Nanobody variants against a cyanobacterial 2'-5' RNA ligase

The target is a 2'-5' RNA ligase from Cyanophyceae, possibly a single domain of the full protein, and the binder is a nanobody.

Target sequence: MISTEPTLYFIALLPPEAIQEEVTGYKQHFAENYQTRQALKSPPHVTLQPPFEWEVQKQGLLEEFLRGFAEVRAPVPMVLSGFGSFPPRVVYINVKKTPELLLFQSELATDLNSSLGIYDPKSKGRSFSPHMTIAFKDLRRHHFNMGWAEFKDRELYYECSSSHLTLLVFQDRRWHICGQFPLKAQVAQPLAEPN

Starting nanobody: EVQLVESGGGLVQPGRSLTLSCAASGFNFYTAYMGWYRQAPGKQRELVAAIDFFGTEYADSVKGRFTISRDNAKNSIYLQMNSLRPEDTALYYCAATLDWITLLNYYWGQGTQVTVSS

Modelled complex:
Amino acid sequence: MISTEPTLYFIALLPPEAIQEEVTGYKQHFAENYQTRQALKSPPHVTLQPPFEWEVQKQGLLEEFLRGFAEVRAPVPMVLSGFGSFPPRVVYINVKKTPELLLFQSELATDLNSSLGIYDPKSKGRSFSPHMTIAFKDLRRHHFNMGWAEFKDRELYYECSSSHLTLLVFQDRRWHICGQFPLKAQVAQPLAEPN
Amino acid sequence: EVQLVESGGGLVQPGRSLTLSCAASGFNFYTAYMGWYRQAPGKQRELVAAIDFFGTEYADSVKGRFTISRDNAKNSIYLQMNSLRPEDTALYYCAATLDWITLLNYYWGQGTQVTVSS
Repeated sequence: MISTEPTLYFIALLPPEAIQEEVTGYKQHFAENYQTRQALKSPPHVTLQPPFEWEVQKQGLLEEFLRGFAEVRAPVPMVLSGFGSFPPRVVYINVKKTPELLLFQSELATDLNSSLGIYDPKSKGRSFSPHMTIAFKDLRRHHFNMGWAEFKDRELYYECSSSHLTLLVFQDRRWHICGQFPLKAQVAQPLAEPN
Repeated sequence: EVQLVESGGGLVQPGRSLTLSCAASGFNFYTAYMGWYRQAPGKQRELVAAIDFFGTEYADSVKGRFTISRDNAKNSIYLQMNSLRPEDTALYYCAATLDWITLLNYYWGQGTQVTVSS
């Protein structure tokens, strides 16, 4: 068998660093109290393109594409609102389906396929459902029930934006950031203007 | 079309070993979350072992006795079952989900019977 050095990447938006610290705290809380650690193997993120194989030797092509995609687009506003779950194994922070986020993800998915042949067949006929996972996989049903009961009515609300498109690579049994590409398009007019 | 074909079930005596195989086709094998589930009569289907690119996971009742493994070249997963007990008697299913975000929407094989009887 020929070794080609393919590995796994995924593409995401990360919240601002202060929110990342808070969300990592939730992941740590689940690890300490509910014996689930898999969510700690990545930084807090909203997945735009699920894991896909790519040759390490061709990482430069992927980075060049992402840089070009990002530099003509504005920072992406995100709204984090409360907690959700996919019983019996996933707890997450809700991310609202804003027009800006939906369009950004739709355009990225289209351009990844047309320019690089990167395609997720399981996403056919399925709506993009943004969320920020805090526990999953090694979360057992008993601990899911306890953790979800604690979090289901907990309030959380942030309006923020992501200023970079982020590329992550799977290495040493963890996800590492291997590229961040500024969203550099001219800033739109200020959003809310209370009098 | 997604297909999962199990093999290797049978009747064995307690304390013996058995290897189950599952050949997969019709999806990206490397990124799938795959596993073995079992269902005894009158019981709910339960996870036995799972595998993906991060690693493996086992039910507490089989830890140390069962080993899941994967051969990407053959698009196959295996369950090595050692030190079998009558309580391991069940219909064993190969399962896969491409939706590793939700861990829902599984595809299932037809199942292979394992009977452990003295």

The site on the target consists mostly of strands and loops. It includes hydrophobic and aromatic residues such as L8, F86, V90, F170 and W175, the basic residues R89, K122, R126, K137, R140 and R173, and the acids E5, E53, D120 and D138. The nanobody meets it with all three CDR loops and a little framework. Numbering runs sequentially along each chain, without an antibody scheme. All structures and outcomes here are computed predictions, not measurements.

Each round is compared with the baseline, the best design so far, which at first is the starting nanobody.

Round 1 edits Y to I at position 30, in CDR1, and predicted affinity is essentially unchanged. The tyrosine rests against target L8 and E53, whereas isoleucine reaches only E53. The ring's contact with L8 appears to be worth little, and the baseline keeps Y30.

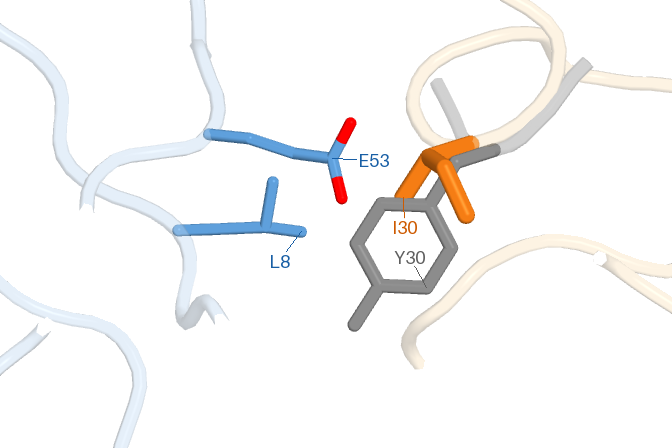
Y to I at position 30, with the old side chain in gray, the new one in orange, and target L8 and E53 in blue. Each close-up shows one of several predicted models, with close polar atoms joined by dashes; the text counts only contacts that most of the models share.

Round 2 edits T to I at position 102, in CDR3. Predicted binding is weaker. Threonine sits against target F86, and isoleucine replaces its hydroxyl with a larger, nonpolar group. The model cannot place this variant reliably, so its contacts offer no firm explanation. T102 stays.

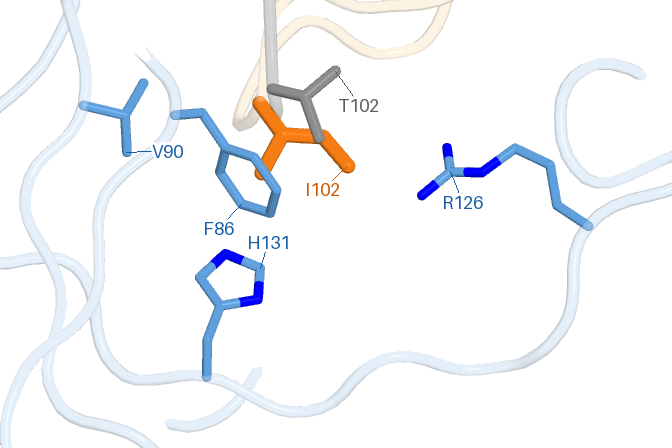
T to I at position 102, with target F86, V90, R126 and H131.

Round 3 edits T to R at position 31, in CDR1, and the nanobody is less likely to bind, by the model. Threonine only grazes target L8 and P51. A long, charged side chain may be hard to accommodate beside these nonpolar residues, but the variant's placement is too uncertain to confirm that. The edit is dropped.

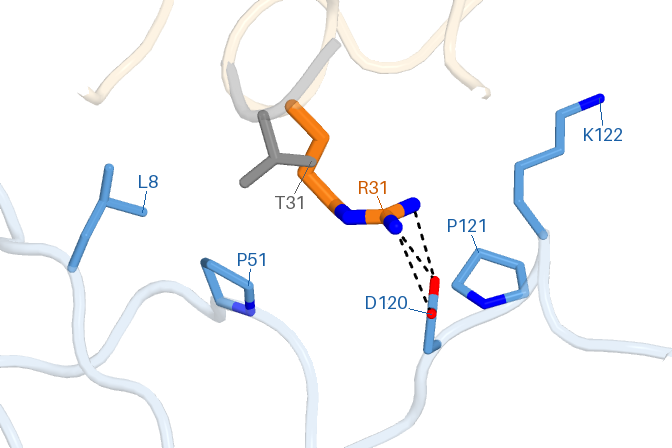
T to R at position 31, with target L8, P51, D120, P121 and K122.

Round 4 edits E to N at position 57, in CDR2, and predicted affinity rises. Glutamate forms a salt bridge with target R89, while asparagine hydrogen bonds to the backbone of target K137. Binder Y33 loses its hydrogen bond to R89, but binder D52 and F54 gain packing against K137, and binder L103 against target V90. A shorter, neutral side chain may let the loop settle closer, repaying the lost salt bridge. N57 joins the baseline.

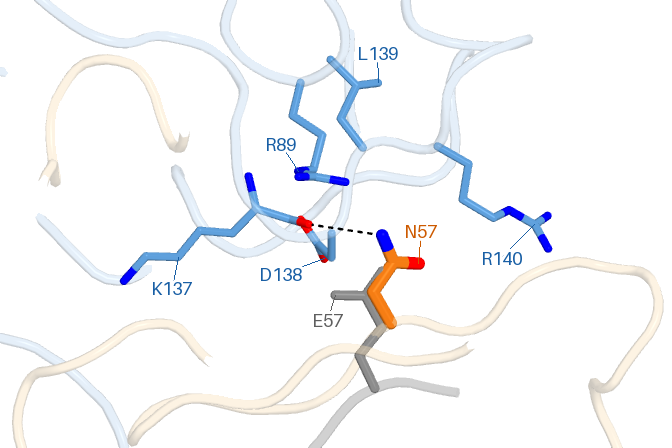
E to N at position 57, with target R89, K137, D138, L139 and R140.

Round 5 edits F to T at position 53, in CDR2. Predicted binding holds about steady. Phenylalanine touches target L8 and F170, and threonine retains only L8. Meanwhile binder F54 picks up L8, and both it and binder D52 lose packing with target K137. The neighbouring ring may partly cover for the missing one. The baseline keeps F53.

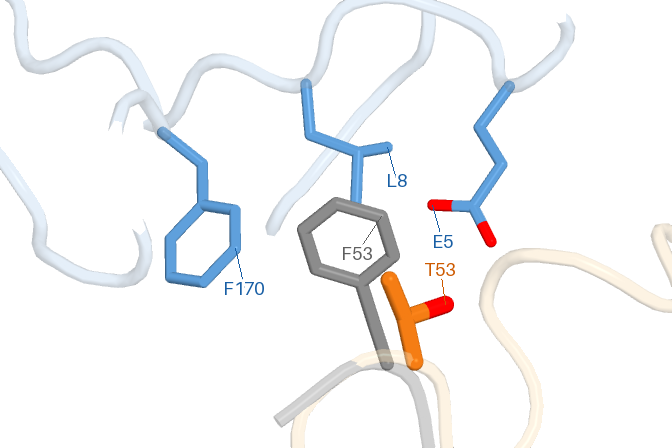
F to T at position 53, with target E5, L8 and F170.

Round 6 edits I to D at position 101, in CDR3, and predicted affinity is much higher. Isoleucine lies against target H131. Aspartate preserves that contact and adds a salt bridge to target K122. The likely reason for the gain is that a carboxylate complements this basic part of the site as a hydrocarbon cannot. It comes even though binder F54 loses contact with target K137 and W175, and binder Y106 loses a hydrogen bond to target R89. D101 is carried forward.

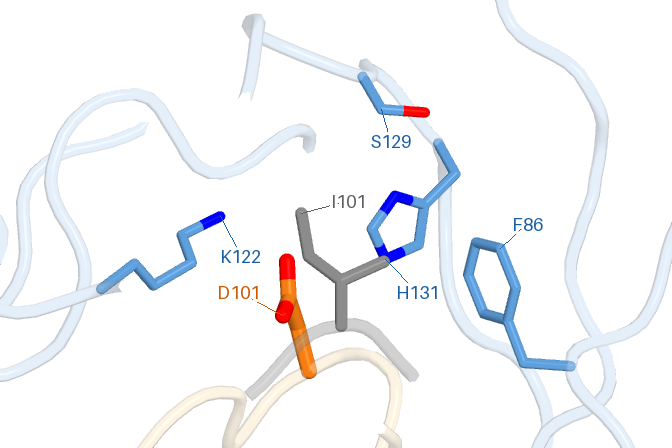
I to D at position 101, with target F86, K122, S129 and H131.

Round 7 edits F to Y at position 53, giving stronger predicted binding. Both rings contact target L8, F170 and W175, so the local contacts do not explain the gain. The difference appears in CDR3, where binder W100 leaves target P51 and F136, lies against K122 and H131, and hydrogen bonds to D120. The added hydroxyl may act indirectly by altering how the nanobody sits. Y53 enters the baseline.

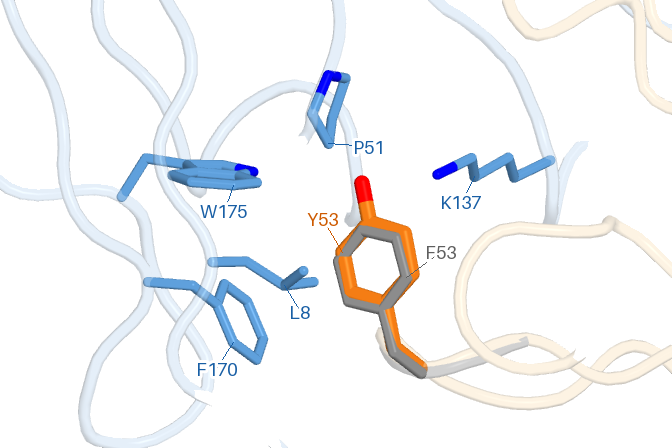
F to Y at position 53, with target L8, P51, K137, F170 and W175.

Round 8 edits Y to R at position 30, with no clear change in predicted affinity. In this baseline the tyrosine hydrogen bonds to target E5 and lies along E5, P6 and L8. Arginine exchanges these contacts for packing and a salt bridge with target E53. The trade seems even, so a new charge pair is not automatically a gain. Y30 stays.

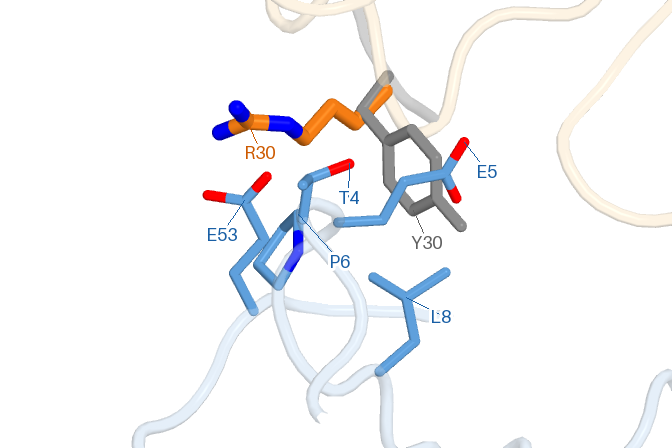
Y to R at position 30, with target T4, E5, P6, L8 and E53.

Round 9 edits T to F at position 102, and predicted affinity falls. Threonine contacts target F86, while phenylalanine also reaches Y92, R126, S129 and H131. However, binder W100 shifts toward target P51, losing its hydrogen bond to D120 and its packing with T47 and K122. The bulky ring probably gains its contacts at the expense of the surrounding loop. The baseline retains T102.

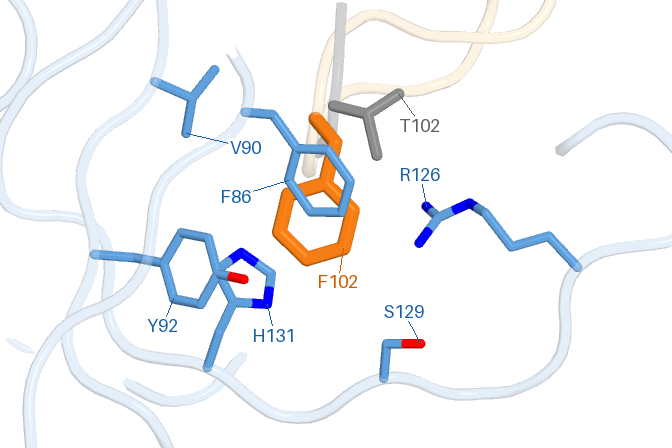
T to F at position 102, with target F86, Y92, R126, S129 and H131.

Round 10 edits Y to L at position 53. By the model, this variant is less likely to bind. Tyrosine spans target L8, F170 and W175, but leucine reaches only F170. Binder W100 also returns to target P51 and gives up D120, K122 and H131. Since threonine roughly matches phenylalanine here, lost local packing may not be the whole cause, and tyrosine's advantage may involve the placement of W100. Y53 is kept.

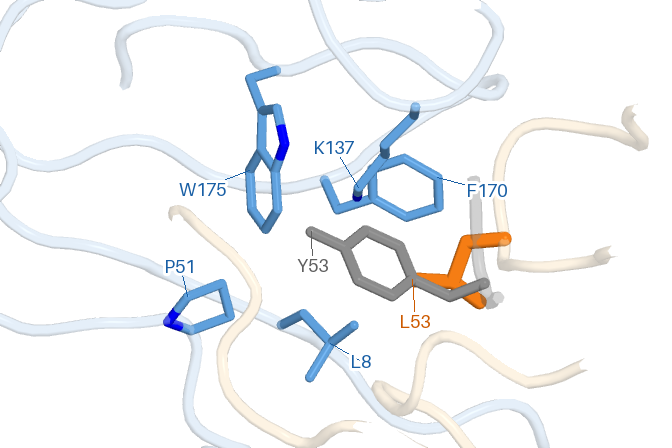
Y to L at position 53, with target L8, P51, K137, F170 and W175.

Round 11 edits D to K at position 101, and predicted affinity falls sharply. The aspartate now forms salt bridges with both target K122 and R126. Lysine loses these, although it touches target F86, S129 and H131 and hydrogen bonds to the S129 backbone. New hydrogen bonds from binder Y53 to target E5 and P6 do not make up the difference. Together with the isoleucine comparison, this points to negative charge as what matters at 101. D101 stays.

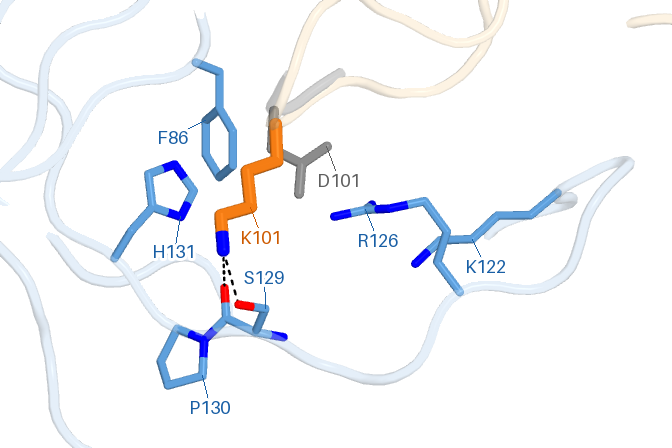
D to K at position 101, with target F86, K122, R126, S129 and H131.

Round 12 edits L to Q at position 103, in CDR3. Predicted binding is far weaker. Leucine nestles against target R89, V90 and K137. Glutamine keeps those neighbours and even adds a hydrogen bond to the K137 backbone. Valine and the hydrocarbon stems of arginine and lysine can form a nonpolar surface, where an amide may not recover the cost of shedding water. Binder W100 also loses its hold on target T47, D120 and K122. The baseline keeps L103.

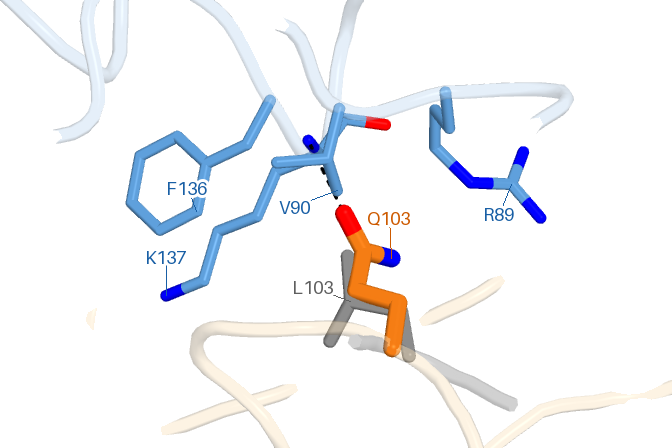
L to Q at position 103, with target R89, V90, F136 and K137.

Round 13 edits F to E at position 54, in CDR2, and the nanobody is more likely to bind, by the model. Phenylalanine lies against target Q38, K41, F170 and W175. Glutamate still touches F170, forms a salt bridge with target K137 and hydrogen bonds to W175, while its backbone hydrogen bonds to target Q38 and R173. Despite its aromatic residues, this corner offers polar partners that an acid seems to use better than a ring does. E54 joins the baseline.

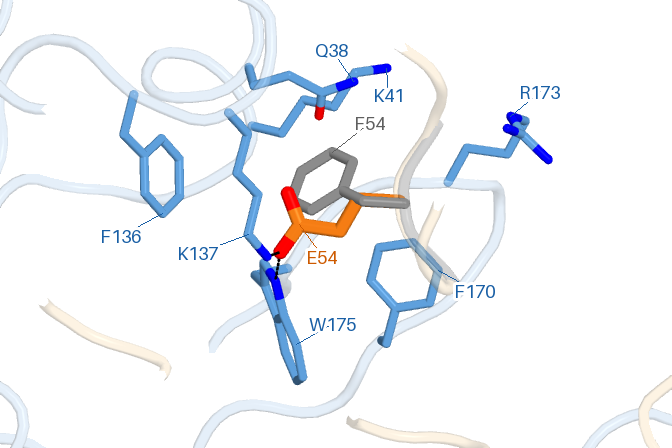
F to E at position 54, with target Q38, K41, K137, F170, R173 and W175.

Round 14 edits D to T at position 99, in CDR3, and predicted affinity is lower. Aspartate forms a salt bridge with target R126 and hydrogen bonds to both the side chain and backbone of target S123. Threonine merely brushes R126, and binder W100 loses its contacts with target D120 and H131. The carboxylate probably helps anchor this stretch of CDR3. D99 is retained.

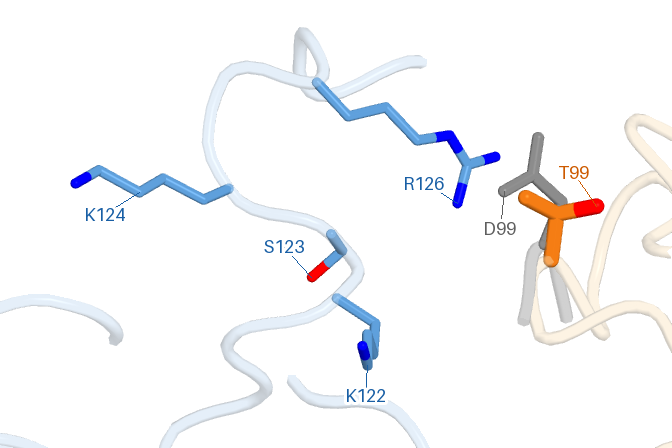
D to T at position 99, with target K122, S123, K124 and R126.

Round 15 edits Y to L at position 30, leaving predicted binding about the same. Tyrosine now rests on target P6, whereas leucine contacts target L8 and E53. One modest patch of packing apparently substitutes for another, and the baseline is unchanged.

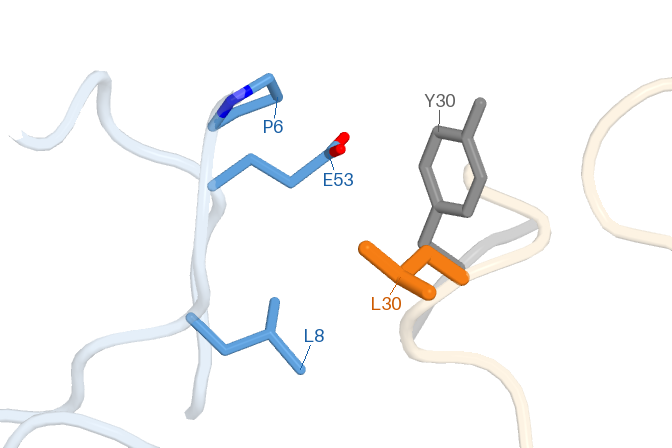
Y to L at position 30, with target P6, L8 and E53.

Round 16 edits Y to G at position 30. Predicted affinity stays roughly level. Glycine gives up the contact with target P6 and only skims target L8 and E53. Because removing the side chain has no clear cost, this position probably contributes little. Y30 remains.

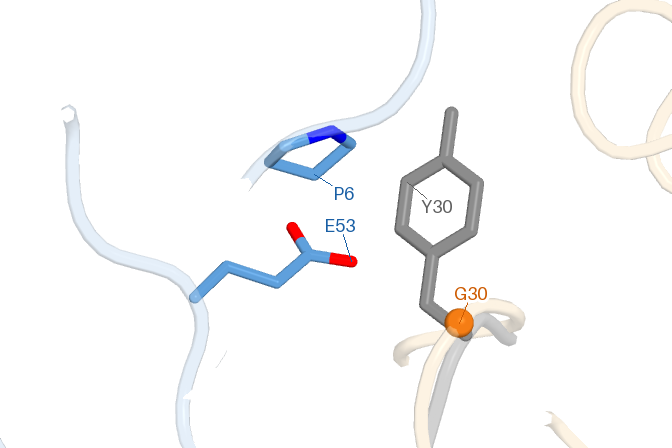
Y to G at position 30, with target P6 and E53.

Round 17 edits T to I at position 102, now on the current baseline, and predicted binding weakens. Isoleucine keeps threonine's contact with target F86 and adds R126, but binder W100 moves toward target P51 and loses D120 and H131. As with phenylalanine, a larger nonpolar side chain seems to unsettle the loop, although the missing hydroxyl could also matter. T102 stays.

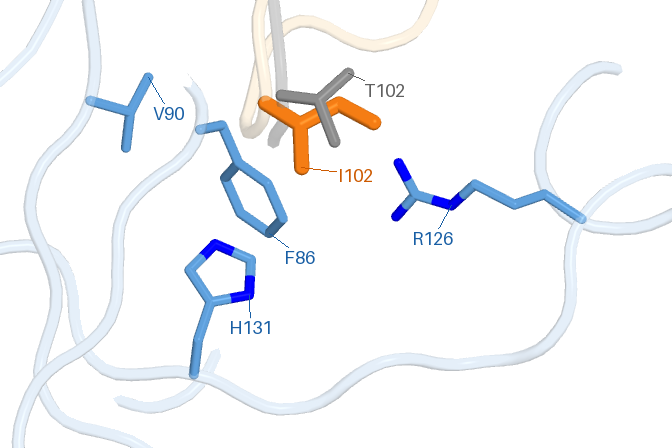
T to I at position 102, with target F86, V90, R126 and H131.

The best design overall is the baseline set in round 13. It carries F to Y at position 53, F to E at position 54, E to N at position 57 and I to D at position 101. Its predicted affinity is much higher than that of the starting nanobody, and its interface is modelled with confidence.

Final nanobody: EVQLVESGGGLVQPGRSLTLSCAASGFNFYTAYMGWYRQAPGKQRELVAAIDYEGTNYADSVKGRFTISRDNAKNSIYLQMNSLRPEDTALYYCAATLDWDTLLNYYWGQGTQVTVSS

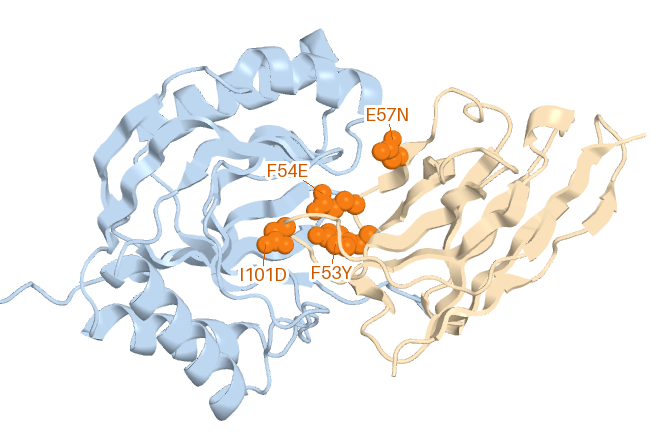
The whole final complex, with the target in pale blue, the binder in pale orange, and side chains that differ from the start as orange spheres.

Against this target, the predictions favor a CDR3 that combines acids with nonpolar packing. Binder D101 pairs with target K122 and R126, and binder D99 engages R126 and S123. Position 103 does far better with hydrophobic leucine than with glutamine against target R89, V90 and K137, and position 102 does best with a small threonine beside target F86. Binder W100 is never edited, but its hydrogen bond to target D120 disappears in many variants with weaker predicted binding, so its placement appears worth preserving.

In CDR2, the predictions favor tyrosine at 53 over target L8, F170 and W175, glutamate at 54 to meet target K137 and W175, and neutral asparagine at 57 to reach the K137 backbone. In CDR1, position 30 tolerates everything tried, from glycine to arginine. The choices to avoid are above all lysine at 101 and glutamine at 103, along with a return to isoleucine at 101, followed by larger nonpolar residues at 102, loss of the acid at 99, leucine at 53 and arginine at 31.